# Tuning a minibinder against a molybdate transport regulator

The target was the molybdate transport system regulatory protein from Hydrogenoanaerobacterium, possibly just one domain of it.

Target sequence: MVVIANLSYSLRIRLKKGEPFFGPGVMQLLQHVADTGSLQTAAAQIKMSYSKAWKIIKEAEKGLGFPLMTRRVGGVGGGSSELTEQGKDFMQRYSCFEREVYKTADDLFNKHFGDVLR

Starting minibinder: SYGFTPEFLAEMEAKNPEAFARFMRRLRRARRVARSTEDLFRLIDEALASLFAETDPNEGSVSDWV

Predicted starting complex, target first:
């Protein structure tokens, strides 16, 4: 009988048009922008350079065809940002999709590995 | 300061002083010539794109991180 302690799984669900452009990383970065009001601060919180964070967002916006962030009124430059309504809506859609995929994946994981879990 | 942190500005200057000087001139010019807040934001984004191209030229695809 095989028993494997603490076995679990994870998924990385990325939306793509040829290349992936929106997934868990973009979700994390956007949530930090919403929390802090600043892409620079958000990037620092996840130990990412501002240039990489900026590129990630611009590539995601290019793939979506609409903006995810705008600059805050009265704040200019790279450190003052807020999420667009389209961005918040898309994040909610992605979150719901991810949650439902995990629900199904949890059932399958238990089906195929449940007898080896401890 | 345009909302950029002192740490970011120091980092960019250290990476490429000439690109940073051009970036700062572009920011100052953008404030002077922008016709609207939307126009200002576009000019700033263009300045950032140029700065990053010169300070992080080998930053390739981000698809693995997204």
């Amino acid at each position: 009988m095989v028993v494997i302690a603490n076995l679990s799984y994870s998924l990385r669900i990325r939306l793509k048009k040829g290349e992936p452009f929106f997934g868990p990383g973009v979700m994390q970065l956007l949530q930090h922008v919403a929390d802090t009001g600043s892409l620079q601060t958000a990037a620092a919180q996840i130990k990412m350079s501002y240039s990489k964070a900026w590129k990630i967002i611009k590539e995601a916006e290019k793939g979506l065809g609409f903006p995810l962030m705008t600059r805050r009124v009265g704040g200019v430059g790279g450190g003052s940002s807020e999420l667009t309504e389209q961005g918040k809506d898309f994040m909610q859609r992605y979150s719901c999709f991810e949650r439902e995929v995990y629900k199904t994946a949890d059932d399958l994981f238990n089906k195929h590995f449940g007898d080896v879990l401890r | 300061s345009y909302g950029f942190t002192p740490e970011f500005l120091a980092e960019m200057e250290a990476k490429n002083p000439e690109a940073f000087a051009r970036f700062m001139r572009r920011l100052r010019r953008a404030r002077r010539v922008a016709r609207s807040t939307e126009d200002l934001f576009r000019l700033i984004d263009e300045a950032l794109a140029s700065l990053f191209a010169e300070t992080d030229p080998n930053e390739g695809s981000v698809s693995d991180w997204v």

Every structure here is a model, so each effect on binding is a prediction, not a measurement.

## Trial 1

Asp45→Glu + Ser63→Val left predicted binding essentially unchanged. On the binder's third helix, Glu45 kept the salt bridges to the target's Lys58 and Arg71 and added a hydrogen bond to Trp54. In the C-terminal tail, Val63 lost serine's hydrogen bond to target Glu19 but still touched Arg14 and Pro20. The starting design remained the template, the best design so far and the basis for the next trial.

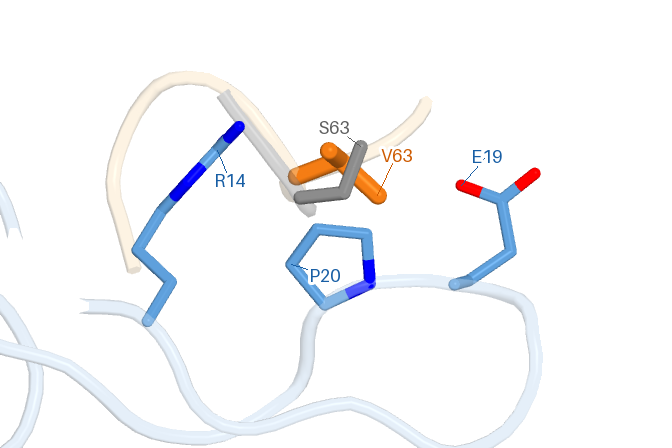
Ser63→Val near target Arg14, Glu19 and Pro20, with the old side chain in gray, the new one in orange and the target's residues in blue. Here and below, any dashes link polar atoms that lie close in one sampled model; the description keeps to bonds found in a majority of the models.

## Trial 2

Phe52→Tyr was predicted to be severely damaging. Phe52, on the third helix, had rested against the target's Tyr50, Ser51 and Trp54, and with tyrosine the binder could not be placed reliably. Since only a hydroxyl was added, the site probably lacks room or a partner for that polar group.

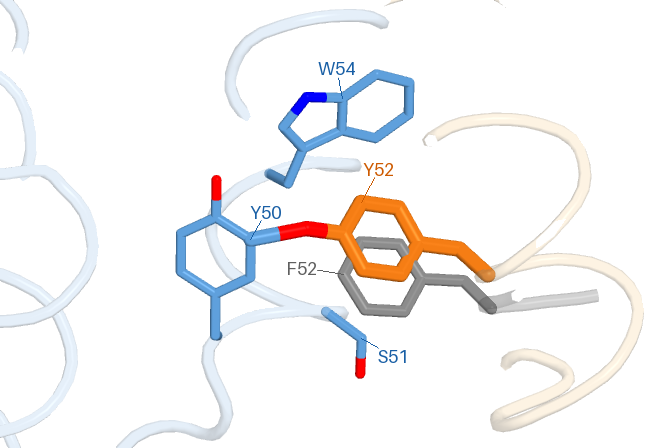
Phe52→Tyr with target Tyr50, Ser51 and Trp54.

## Trial 3

Asp45→Gln + Phe52→Val greatly underperformed in silico, and no dependable binding mode emerged. Glutamine removed the charge facing target Lys58 and Arg71, while valine offered far less surface to Tyr50 and Trp54. Either loss could have been responsible.

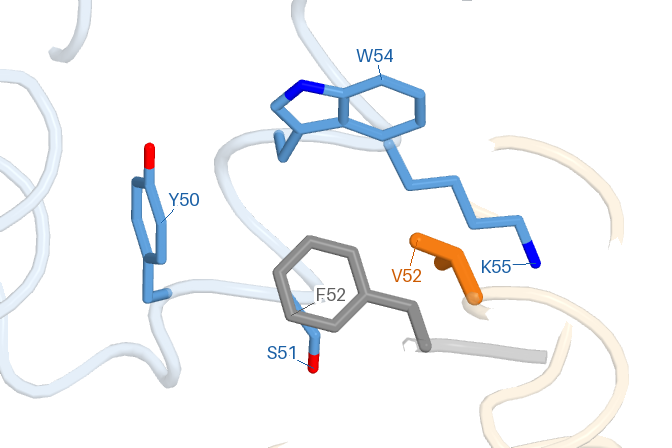
Phe52→Val with target Tyr50, Ser51, Trp54 and Lys55.

## Trial 4

Leu40→Val + Asp64→Ile was predicted to be tolerated, without displacing the template. Shortening residue 40 on the third helix ended its contact with target Val76. In the tail, Ile64 only grazed the target's Arg12 and Arg14, as aspartate had. Neither side chain seemed essential in this template.

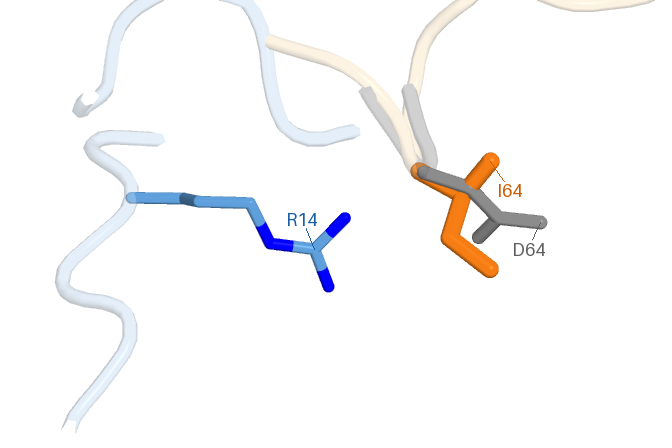
Asp64→Ile beside target Arg14.

## Trial 5

Leu48→Gly reduced predicted binding. Leucine had reached from the third helix to the target's Tyr50 and Trp54, and without it the modeled complex became uncertain. Glycine presumably left those rings uncovered, and its flexibility may also have loosened the helix.

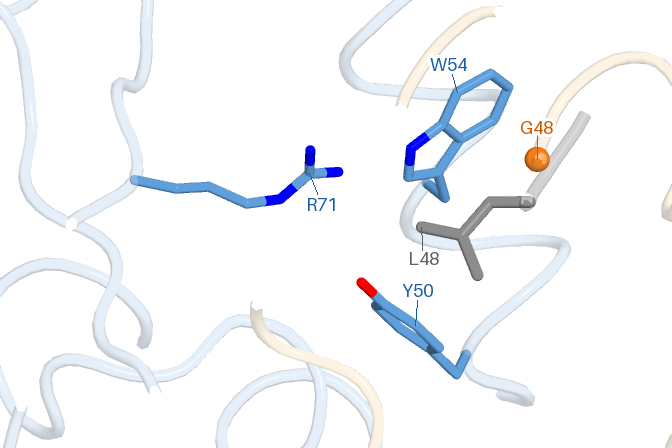
Leu48→Gly with target Tyr50, Trp54 and Arg71.

## Trial 6

With Ala49→Leu, predicted binding held steady and the template stayed. Both side chains leaned from the third helix onto target Trp54. The position apparently had room for more bulk but little use for it.

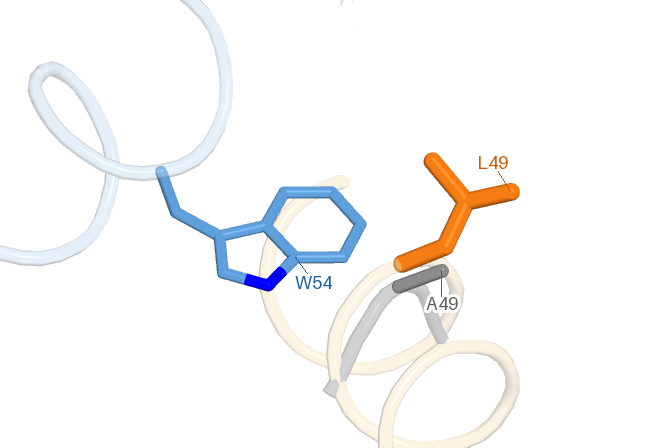
Ala49→Leu against target Trp54.

## Trial 7

Phe41→Trp + Val66→Leu was computed to be neutral and was not kept. On the third helix, Trp41 preserved the packing on target Arg71, hydrogen-bonded to its backbone and reached Val73. At the binder's C-terminus, Leu66 still met target Pro20, Phe21 and Gly25 but lost Arg14, Gly23 and Val26. Gains at one site may have offset losses at the other.

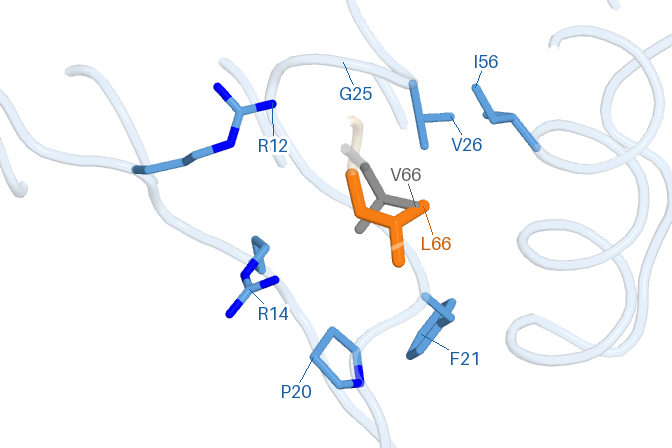
Val66→Leu among target Arg14, Pro20, Phe21, Gly25 and Val26.

## Trial 8

Asp45→Ser was computed to be unfavorable. The salt bridges to the target's Lys58 and Arg71 disappeared, and serine merely brushed Trp54. Given that glutamate was tolerated in trial 1, negative charge here probably matters more than exact length.

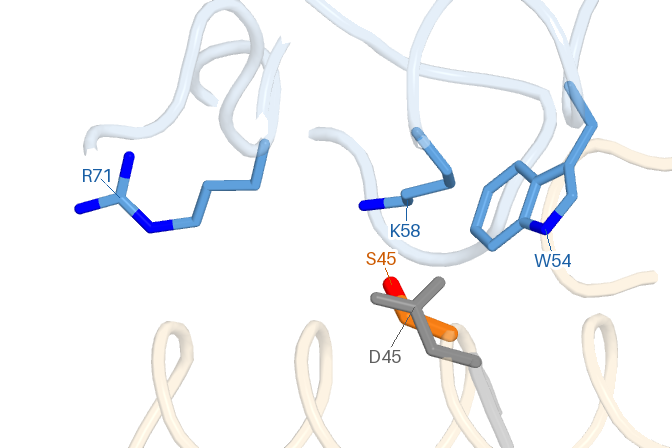
Asp45→Ser with target Trp54, Lys58 and Arg71.

## Trial 9

Predicted binding was unchanged by Glu59→Gly, so the template stood. This tail residue gave up hydrogen bonds to target Ser51 and Lys55, along with packing on Lys52. The binder's Asp56 formed a salt bridge with Lys55, which may have compensated.

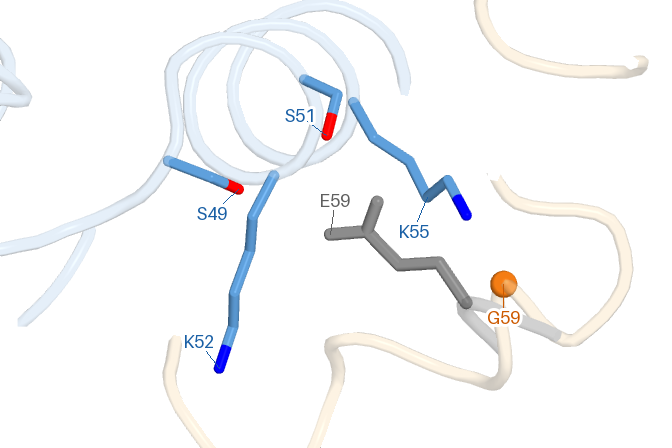
Glu59→Gly near target Ser49, Ser51, Lys52 and Lys55.

## Trial 10

Phe8→Ile + Phe41→Leu performed on a par with the template in silico and was set aside. Ile8, in the first helix, held on to target Tyr50 and added Gln40. Leu41 still lay along target Arg71, with a new backbone hydrogen bond to it and a contact with Val73. Neither position appeared to need an aromatic ring.

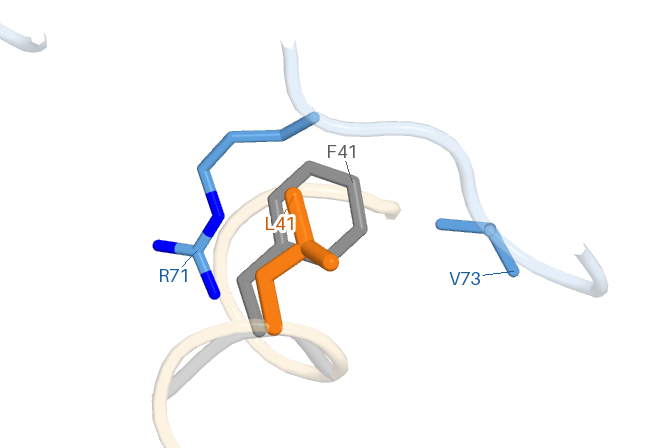
Phe41→Leu with target Arg71 and Val73, the old binder overlaid on the new pose.

## Trial 11

Ser1→Asp + Val62→Asn improved predicted binding, and the pair entered the template. Residue 1 had no persistent target contact before or after. In the tail, Asn62 kept target Ile56 but let go of Lys55 and Glu59, while the binder's Asp64 gained a backbone hydrogen bond to Arg12 and a salt bridge with Arg14. The tail may have settled better, though neither substitution can be credited alone.

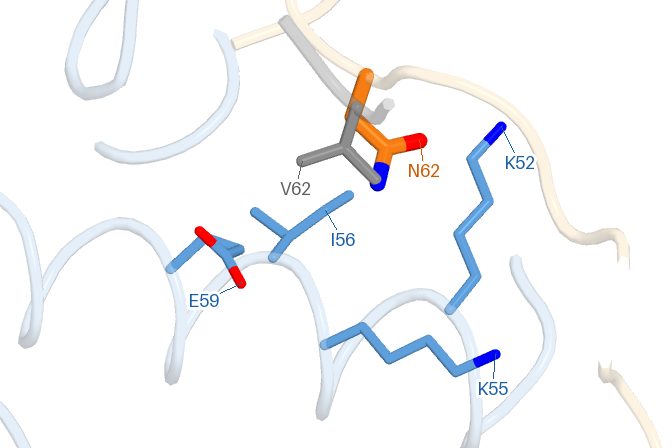
Val62→Asn with target Lys52, Lys55, Ile56 and Glu59.

## Trial 12

Phe41→Asp was predicted to be advantageous and was carried forward. Phenylalanine had simply lain against target Arg71. Aspartate kept that contact, added a salt bridge, and hydrogen-bonded to Thr70 and the Arg71 backbone. Tryptophan and leucine had brought no gain in their paired trials, so complementing the arginine's charge is the likely explanation.

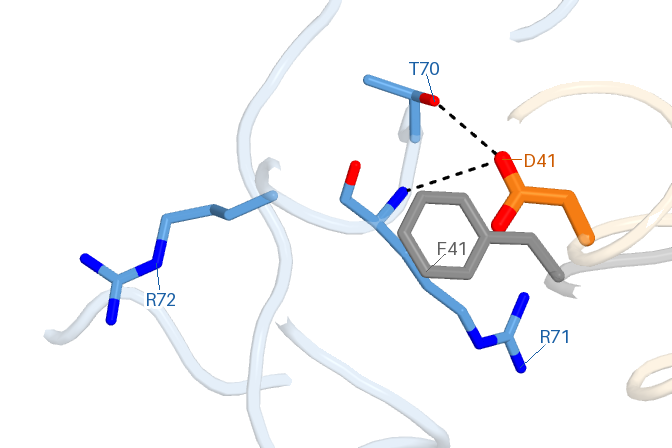
Phe41→Asp beside target Thr70, Arg71 and Arg72.

## Trial 13

Trp65→Tyr + Val66→Trp underperformed the template in silico. At the end of the tail, Tyr65 retained the target's Met48 and Ile56 but lost Gly25, Ile46 and the backbone bond to Arg12. Trp66 took over that bond and spread to Ile56 and Glu59, yet abandoned the backbone hydrogen bonds to Gly23, Gly25 and Val26. Moving the bulk to the last residue may have pulled the terminus out of place.

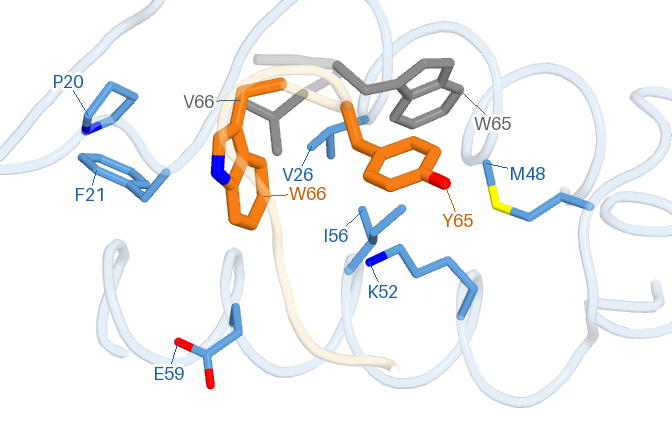
Trp65→Tyr + Val66→Trp among target Pro20, Phe21, Val26, Met48 and Ile56.

## Trial 14

For Phe4→Ala + Asn62→Glu, predicted binding was reduced. Phe4, in the N-terminal loop, had covered target Gln40, Tyr50 and Gly78; alanine scarcely reached that surface, and the binder's Leu48 also lost Tyr50. Glu62 turned a contact with target Lys52 into a salt bridge and touched Ile56. The lost packing is the likelier culprit, though the two were not separated.

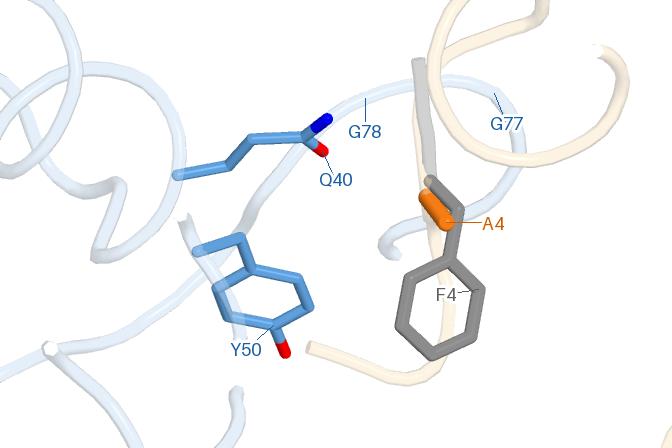
Phe4→Ala with target Gln40, Tyr50, Gly77 and Gly78.

## Trial 15

Ile44→Val + Phe52→Glu was computed to be strongly unfavorable, leaving no trustworthy pose. Valine trimmed a third-helix side chain that had touched target Arg71 and Gly77, and glutamate put a charge where a ring had met Tyr50 and Trp54. Trials 2 and 3 cast suspicion on position 52, although Val44 may have contributed.

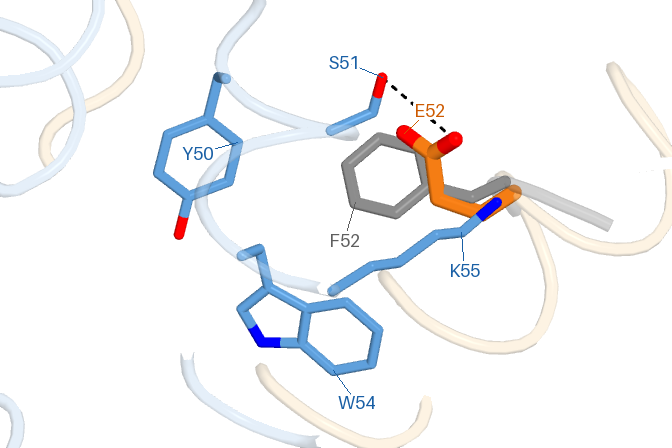
Phe52→Glu with target Tyr50, Ser51, Trp54 and Lys55.

## Trial 16

Gly3→Pro + Thr37→Asn outperformed the template in silico and replaced it. On the third helix, Asn37 hydrogen-bonded to the backbone of target Arg71 and Val73, where threonine had made no lasting contact. Like glycine, Pro3 hardly touched the target, but the binder's Asp1 now engaged Ser38 and Leu39. Proline may have stiffened the N-terminal loop helpfully, though the gain belongs to the pair.

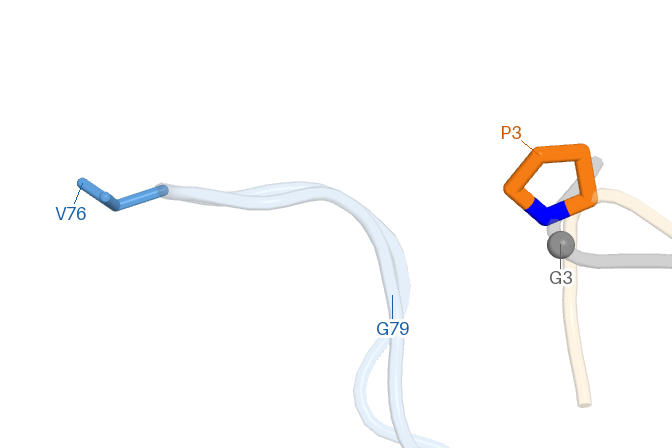
Gly3→Pro near target Val76 and Gly79.

## Trial 17

Ile44→Thr + Asp64→Tyr was predicted to be damaging. Thr44 still touched target Arg71, though with less nonpolar surface. Tyr64 kept the backbone bond to target Arg12 and packed against it, but forfeited the Arg14 salt bridge, while the binder's Asp1 lost Ser38 and Leu39. That bridge had not yet formed in trial 4, which may be why replacing Asp64 was tolerated then.

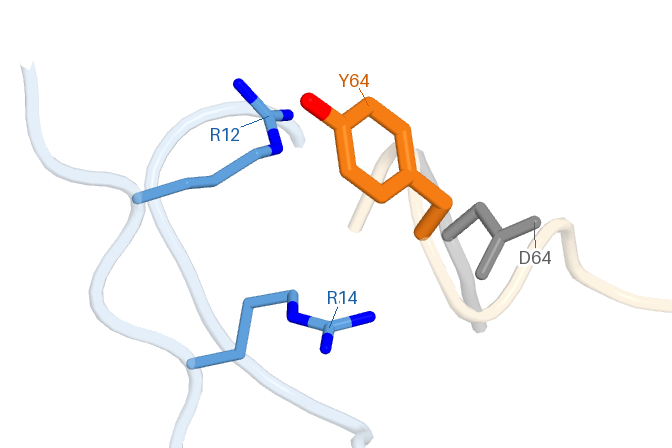
Asp64→Tyr with target Arg12 and Arg14.

## Trial 18

Leu48→Phe lowered predicted binding. Phenylalanine met the same target residues as leucine, Tyr50 and Trp54, but the binder's Phe4 lost Tyr50 and its Asp1 lost Gln40. The larger ring may have crowded the N-terminal loop. With glycine also unfavorable, the site seems to prefer an intermediate size.

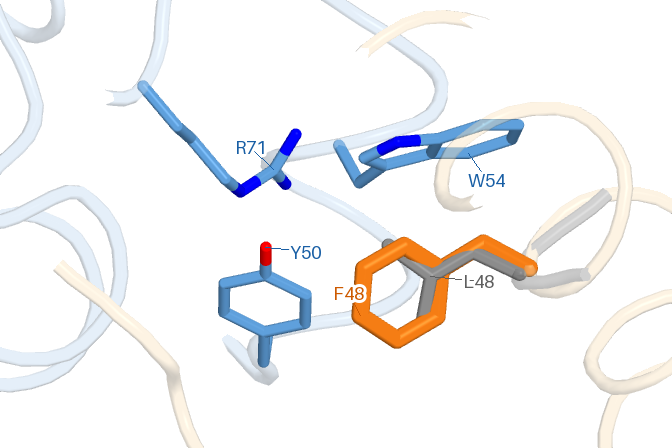
Leu48→Phe with target Tyr50, Trp54 and Arg71.

## The final design

The best design came from trial 16 and carried Ser1→Asp + Gly3→Pro + Thr37→Asn + Phe41→Asp + Val62→Asn. It far outperformed the start in silico, with a confidently modeled interface.

Final sequence: DYPFTPEFLAEMEAKNPEAFARFMRRLRRARRVARSNEDLDRLIDEALASLFAETDPNEGSNSDWV

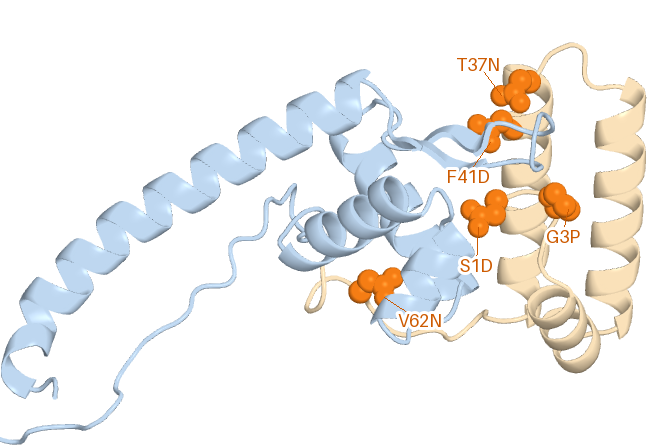
The final complex, with the target in pale blue, the binder in pale orange and the side chains that differ from the start as orange spheres.

## What this target wants from a binder

The predictions favor a closely fitted hydrophobic patch over the target's Tyr50 and Trp54, made by the binder's Phe52 and Leu48 and probably helped by Phe4. Every design that replaced Phe52 fared far worse, even with tyrosine, and both shrinking and enlarging Leu48 were unfavorable.

Beside that patch, they favor acidic side chains: aspartate at binder position 41 for target Arg71, and aspartate or glutamate at 45 for Lys58 and Arg71. Binder Asn37 adds hydrogen bonds to the nearby target backbone, although its benefit, like that of Asp1, Pro3 and Asn62, was seen only in a pair.

In the tail, the models favor a large aromatic at 65, a compact aliphatic at 66 whose backbone can reach the target's Gly23 to Val26 stretch, and probably aspartate at 64 facing Arg14. Binder positions 8, 40, 49, 59 and 63 accepted the alternatives tried. The predictions argue against altering Phe52, resizing Leu48, removing the charge at 45 or shifting the tail's bulk onto its last residue.